# Mutational analysis of a nanobody designed against Immunity protein 10

The target was Immunity protein 10 of a polymorphic toxin system from Streptomycetaceae, or possibly one domain of it. Its binding site combined strands bearing hydrophobic and charged side chains with loops rich in acidic residues.

Target sequence: MAHEPLVTVETADFSVTYVLALDDDPETVEDVDAIIRARDSKKGWTATCMTPRMIAEEMDHRSTTGECAGGLYLRIPDIVIVREGGLDAMTRALVDLFGRYGMDTDVLPCFEDDEDEDD

Starting nanobody sequence: QVQLQESGGGLVQPGGSLRLSCAASGFTSPPLSMSWVRQAPGEGREWVSSILVIIDRPFYAKSVKGRFTIARDNVKNTLYLLMDSLKSDDTAVYYCAKSKSFVGREYDSWGQGTQVTVSS

The two are predicted to dock like this:
């Protein structure tokens, strides 16, 4: 069986790689982890893309497990809330986000490849 | 060269817990990510979890999210997988692996694996 699929979408300024489950549909997925990489540098970012529906479902689930004070709150540091499911909508949200607020560390958690030490 | 050695597997009842460890050595630089991958009998390898090391950001397959926790001890160079609420479907050989890239599941090192068996 194949591993969890990675779907990479290229944009003008960055690529984004989405981590899908085997049964996720790229056109409708509502909760997906993303790794964003600048096209011309070693910079990267992470995001958790979720719809409002999936946020509600996640909080409901936590009410049954007791996590987060029984689902009272949800804290995901790199969350990006996207009104609609599907990778197209999520990618368009990321393009607008980076275009509007810049590609520095304060828009989403940022990292760099540490193999650059000889540069 | 990187050397990875998994341990902590065993036989456990459904609903039980295990902690897997992966001792790592031979890194010339910190890896970008470390992963757990599993293989059930007669199946291909299935990605389970990764951690993006520099920012300590975990990633999980949907089938284990909420039940498994990946963690890394920077002092000991040890990767952990805390497995709770185990199910028969979790029965597999578990491998730790590393990658050098920003993104991707191109693994350049694996250990020999540790067997986890969940039986009723």
């Amino acid at each position: 069986m194949a591993h969890e699929p990675l779907v990479t979408v290229e944009t003008a300024d960055f690529s984004v790689t989405y981590v899908l489950a085997l049964d996720d549909d790229p056109e409708t997925v509502e909760d997906v982890d993303a790794i964003i990489r600048a096209r011309d540098s070693k910079k990267g970012w992470t995001a958790t893309c979720m719809t409002p529906r999936m946020i509600a479902e996640e909080m409901d689930h936590r009410s049954t497990t007791g996590e987060c004070a029984g689902g009272l709150y949800l804290r995901i540091p790199d969350i990006v809330i996207v009104r609609e499911g599907g990778l197209d909508a999520m990618t368009r949200a990321l393009v607008d986000l980076f275009g509007r607020y810049g590609m520095d560390t304060d828009v989403l958690p940022c990292f760099e490849d540490d193999e650059d030490e000889d540069d | 060269q990187v050397q990875l050695q998994e341990s902590g597997g065993g036989l456990v009842q459904p609903g039980g817990s295990l902690r897997l460890s992966c001792a790592a050595s031979g890194f010339t630089s910190p890896p970008l990510s470390m992963s757990w991958v599993r293989q059930a009998p007669g199946e291909g390898r299935e990605w389970v979890s990764s951690i993006l090391v520099i920012i300590d950001r975990p990633f999980y397959a949907k089938s284990v999210k909420g039940r498994f926790t990946i963690a890394r001890d920077n002092v000991k160079n040890t990767l952990y997988l805390l497995m709770d609420s185990l199910k028969s479907d979790d029965t597999a050989v578990y491998y730790c692996a590393k990658s050098k890239s920003f993104v991707g599941r191109e693994y350049d090192s694996w250990g020999q694996g540790t067997q986890v068996t969940v039986s009723s």

All structures and binding effects described here were computed rather than measured. Residues are numbered sequentially along each chain, not by an antibody scheme.

In the starting model, binder residues L32 (CDR1), L52 and I55 (CDR2) and F102 (CDR3) gathered around target F111. Binder W47, F59, V103 and R105 covered a hydrophobic patch formed by target L6, V19 and I35, while binder R57 and K62 paired with aspartates. Each mutant was made from, and compared with, the best design up to that point, termed the parent.

(1) The I55L/R57Y/R105K mutant was predicted to perform worse against the target than the parent. In the parent, I55 had lain against target F111 and R105 against target L6, while R57 formed salt bridges with target D33 and D78. The mutant could not be placed reliably. Loss of the charge at position 57 was a plausible cause, but could not be separated from the other mutations.

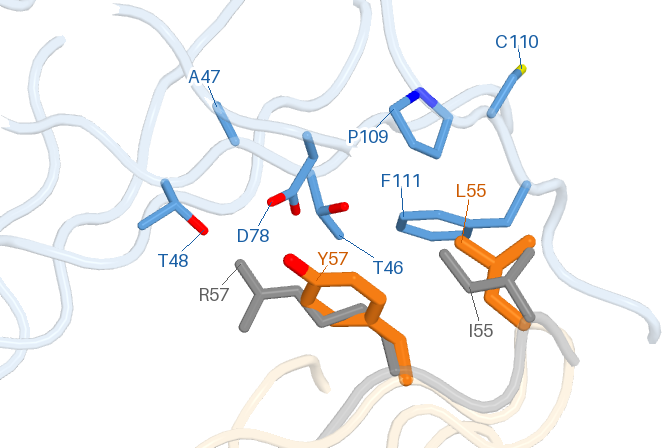
R57Y and I55L laid onto the parent's pose near target T48, D78 and F111, with old side chains in gray, new ones in orange and target residues in blue. Only one of the repeated predictions is pictured each time, with dashes for its possible hydrogen bonds; some don't hold up in repeat predictions, and the text doesn't count them.

(2) For predicted binding, F102P in CDR3 was highly beneficial. The phenylalanine had contacted target R37 and F111, whereas the proline sat against I35 and F111. Elsewhere, binder R57 gained a hydrogen bond to the backbone of target A47, the backbone of binder K62 bonded to target E4, and binder V103 reached target V19. A smaller residue that restricts the loop may have let the whole binder seat better. This mutant became the parent.

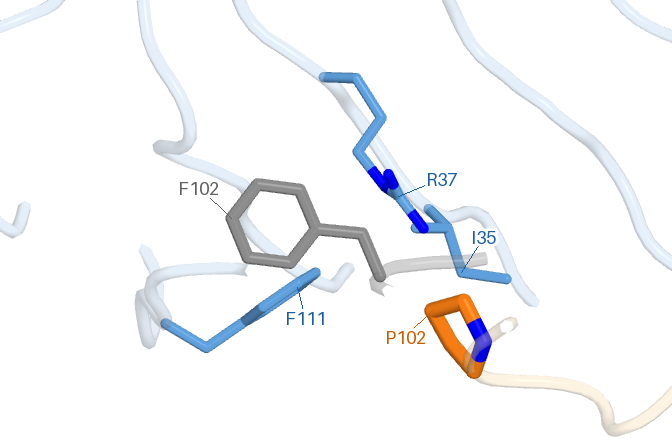
F102P beside target I35, R37 and F111, with the old binder laid onto the new pose.

(3) In the calculations, L32E/I54E/K100S appeared to be neutral. Binder position 32 exchanged packing on target F111 for a salt bridge with R37, but brought its negative charge near D113. Binder E54 lay against target F111 and hydrogen-bonded to the E112 backbone, while binder I55 lost its F111 contact and S100 remained peripheral. Gains and losses may have cancelled, and the parent was retained.

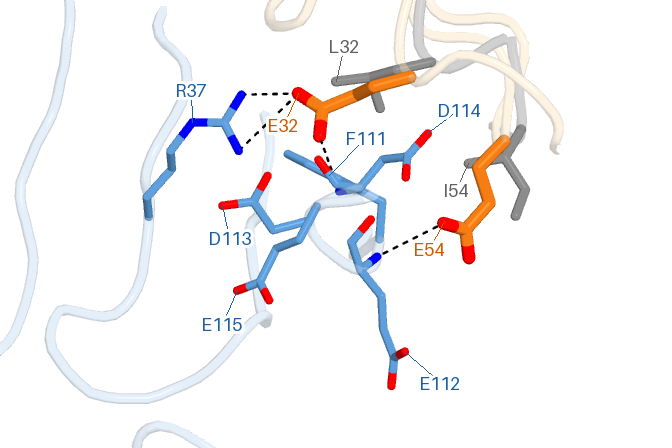
L32E and I54E with target R37, F111, E112 and D113.

(4) With V103Y in place, the binder was predicted to fall far short of the parent. This CDR3 valine had rested among target L6, V19 and I35. Tyrosine kept L6 and I35 but touched T17 in place of V19, suggesting that a large ring with a polar tip fitted the patch poorly.

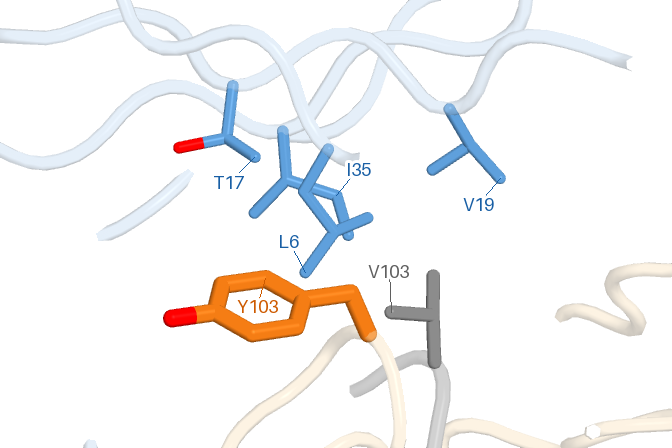
V103Y among target L6, T17, V19 and I35.

(5) The R57T mutant performed far worse than the parent in the predictions. Besides its salt bridges to target D33 and D78, this CDR2 arginine had lain along T46 and hydrogen-bonded to T48 and the A47 backbone. No dependable model of the mutant complex emerged, but a short, uncharged threonine presumably could not sustain that network.

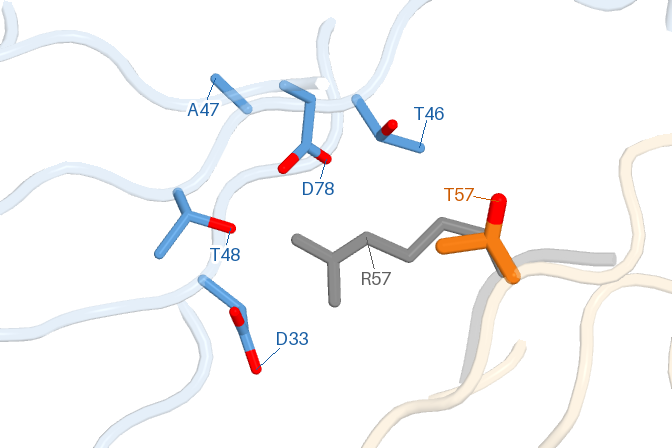
R57T laid onto the parent's pose, with target D33, T46, T48 and D78.

(6) For computed binding, V103F was very harmful. The valine's contacts with target L6, V19 and I35 gave way to an uncertain binding orientation. Because phenylalanine lacks the hydroxyl of tyrosine and also fared badly, ring bulk seemed the likelier difficulty in both mutants.

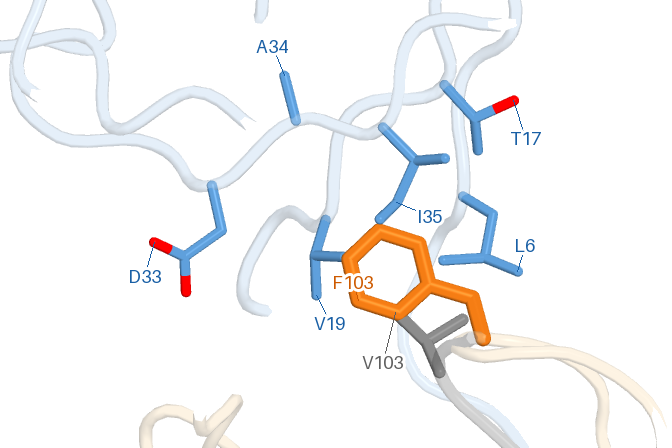
V103F near target L6, V19 and I35.

(7) In the modelling, F59K appeared to compromise binding severely. The parent's CDR2 ring had lain across target D33 and I35, and the mutant could not be positioned with confidence. Although lysine complements an acidic target in charge, it probably could not replace a flat hydrophobic face.

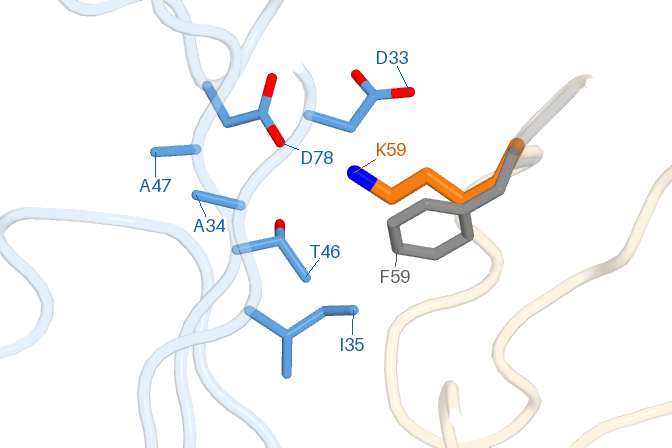
F59K laid onto the parent's pose, near target D33, I35 and D78.

(8) With S101E in place, the binder was predicted to outbind the parent. Neither serine nor glutamate at this CDR3 position made a persistent contact with the target. Binder D108 was no longer close to the like-charged target D119, but that had also been true of V103Y, so the contacts did not clearly explain the gain. The mutation was carried forward.

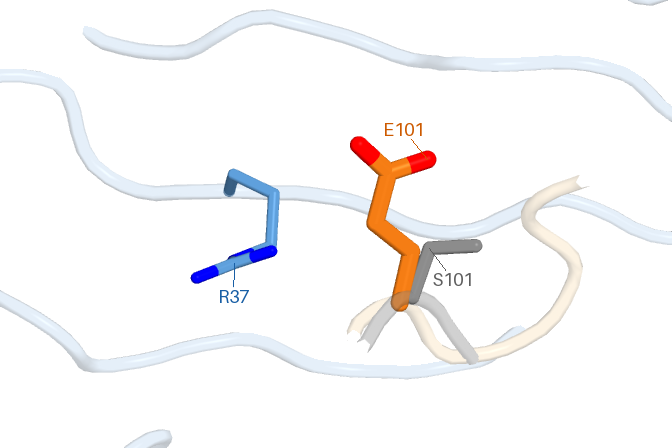
S101E shown with target R37.

(9) The T28Y mutant was predicted to perform on par with the parent. In CDR1, a hydrogen bond to target D119 was replaced by ring packing on the same residue, and binder R105 gained contact with target H3. Both partners lay near chain ends, where mobility may limit the value of a contact. The mutation was not kept.

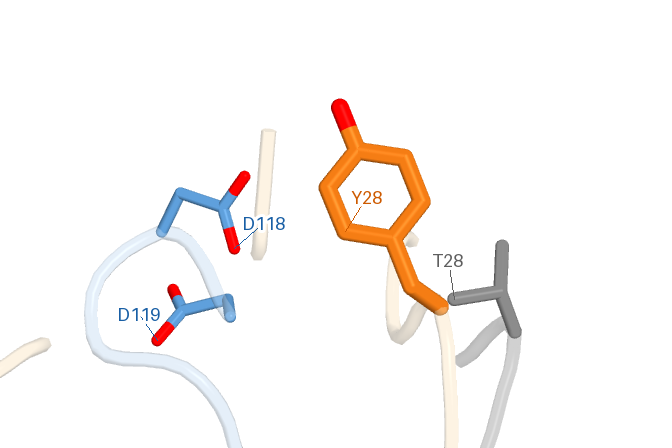
T28Y beside target D118 and D119.

(10) For predicted binding, S29K/L32M/I54E was beneficial. In CDR1, S29 had only grazed target D119, whereas K29 formed a salt bridge with target D114, and M32 preserved the leucine's packing on target F111 and D113. In CDR2, previously unengaged position 54 now met target F111 and hydrogen-bonded to the E112 backbone. Binder R45 and P102 also gained target M1 and R37, respectively, while binder V103 lost V19. Adding polar contacts without sacrificing packing at position 32 may have distinguished this combination from mutant 3, although no mutation could be credited alone. All three entered the parent.

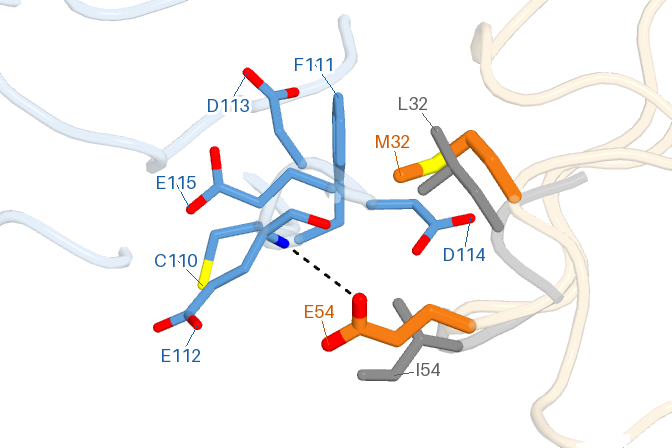
L32M and I54E with target F111, E112 and D113.

(11) In the calculations, M32L/K100S/V103I appeared to compromise binding. Leucine retained the methionine's partners, target F111 and D113, and position 100 stayed unengaged. Binder I103 touched target L6 as well as I35, but packing was lost between binder R45 and target M1 and between binder R57 and target D33. The larger isoleucine may have shifted the binder, though its effect was not isolated.

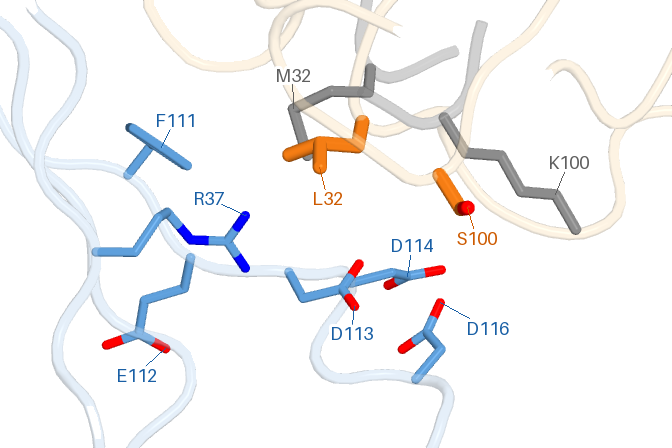
M32L and K100S with target R37, F111 and D113.

(12) With R57H in place, the binder was expected to underperform the parent by a wide margin. Histidine still touched target T46 and hydrogen-bonded to D78, but the salt bridges and the bonds to A47 and T48 disappeared. A new contact between binder K29 and target D116 did not compensate. Together with R57T, this suggested a need for both the reach and the charge of arginine.

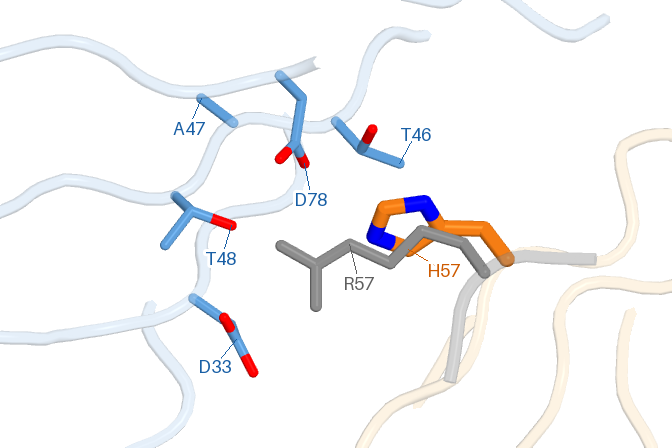
R57H among target D33, T46, T48 and D78.

(13) The F59Y mutant was computed to perform worse than the parent. Its ring still covered target D33 and I35, but binder R57 lost its packing on D33 and its bond to the target A47 backbone, and binder K29 lost its salt bridge with target D114. Accommodating the hydroxyl may therefore have disturbed the neighbouring arginine.

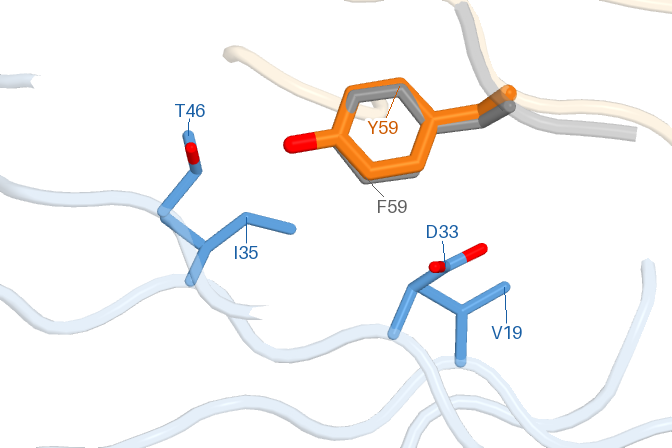
F59Y with target V19, D33, I35 and T46.

(14) For modelled binding, K29L/E54Q/P102T was inconsequential. Leucine gave up the salt bridge to target D114 and rested on E117, while glutamine reproduced the glutamate's contacts with target F111 and E112, suggesting that these did not require a charge. Threonine kept the proline's packing on target I35 and F111 and hydrogen-bonded to R37, so compactness may have mattered more than the proline ring itself. The parent was retained.

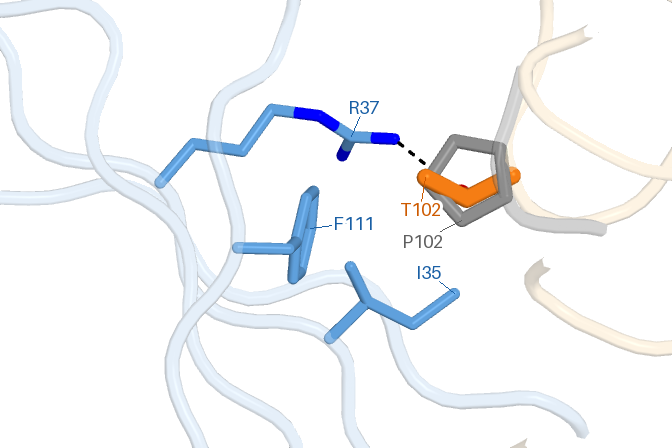
P102T beside target I35, R37 and F111.

(15) In the predictions, R105I appeared to be neutral. Both side chains at this CDR3 position lay against target L6, which implied that the arginine contributed mainly through its hydrocarbon stem rather than its charge. The mutation was not adopted.

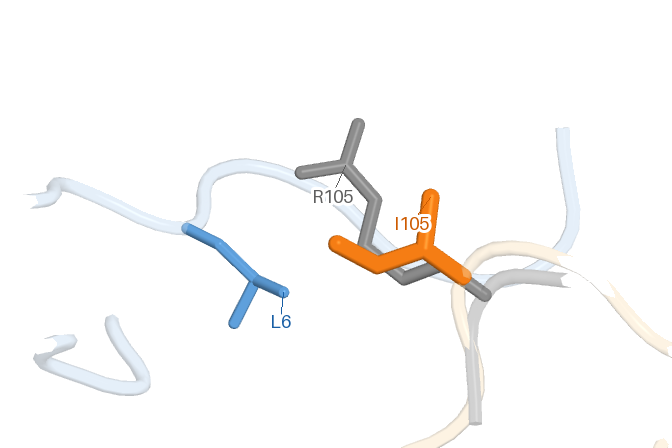
R105I next to target L6.

(16) With M32N in place, the binder was predicted to underperform the parent. Asparagine hydrogen-bonded to the backbone of target D114 but gave up the methionine's packing on F111 and D113. Binder V103 regained target V19, while binder R105 left target L6. The new polar bond seemed a poor exchange for covering an aromatic ring.

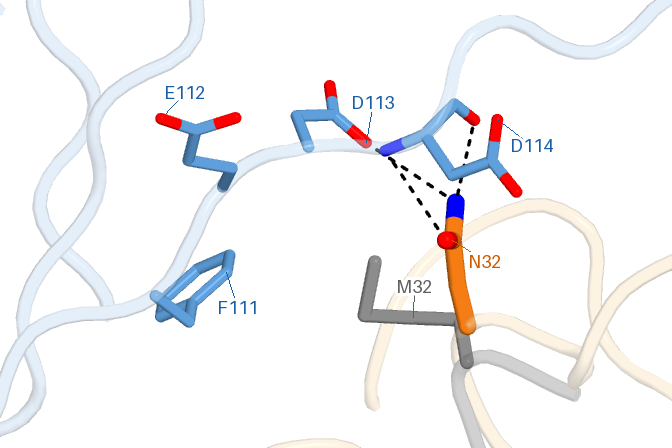
M32N with target F111, D113 and D114.

(17) The K29G/M32R/K100S mutant was predicted to perform worse than the parent. Glycine removed the salt bridge to target D114, and arginine formed one with target D113 but no longer touched F111. Binder S100 only brushed target E115, and binder R45 lost target M1. The result was consistent with a hydrophobic preference at position 32, although the other mutations may have contributed.

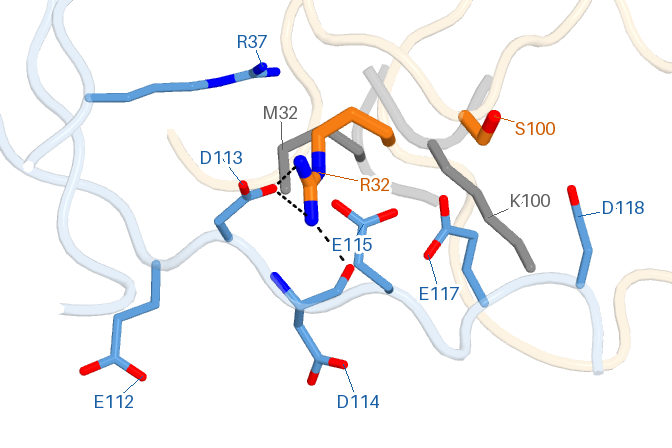
M32R and K100S near target D113, D114 and E115.

The best design overall was mutant 10, which carried S29K/L32M/I54E/S101E/F102P relative to the starting nanobody. It was predicted to bind far better than the start, and its interface was modelled with confidence.

Final sequence: QVQLQESGGGLVQPGGSLRLSCAASGFTKPPMSMSWVRQAPGEGREWVSSILVEIDRPFYAKSVKGRFTIARDNVKNTLYLLMDSLKSDDTAVYYCAKSKEPVGREYDSWGQGTQVTVSS

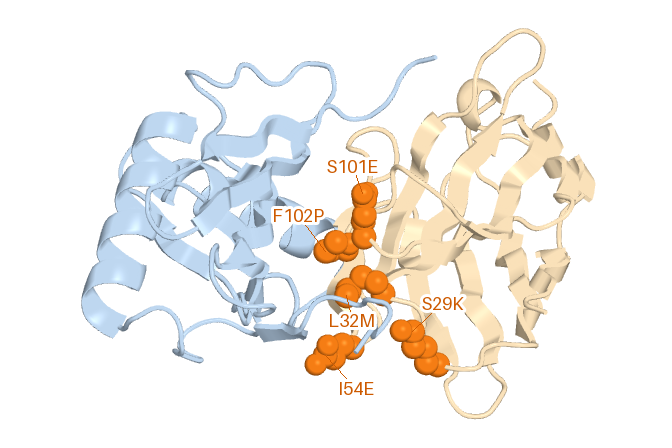
The whole final complex, with the target in pale blue, the binder in pale orange and the side chains that differ from the start as orange spheres.

Taken together, the predictions favored an interface centred on binder positions 57, 59, 102 and 103. Position 57 called for arginine, bridging target D33 and D78 and bonding to A47 and T48. Position 59 preferred phenylalanine over target D33 and I35, and position 103 a small hydrophobic residue, valine, beside target I35. Position 102 favored a compact residue against target I35 and F111, with proline clearly helpful and threonine tolerated in combination.

Around this core, the models favored methionine or leucine at binder position 32 against target F111, and glutamate at 101 for reasons that remained unclear. Lysine at 29 and glutamate at 54 belonged to a favorable combination but appeared replaceable, as did the residues at 28 and 105. The predictions argued against aromatic rings at 102 or 103, shorter substitutes for arginine at 57, a charge or hydroxyl at 59, and polar residues at 32 that give up contact with target F111. Despite the target's acidity, positive charge was not favored where it displaced hydrophobic packing.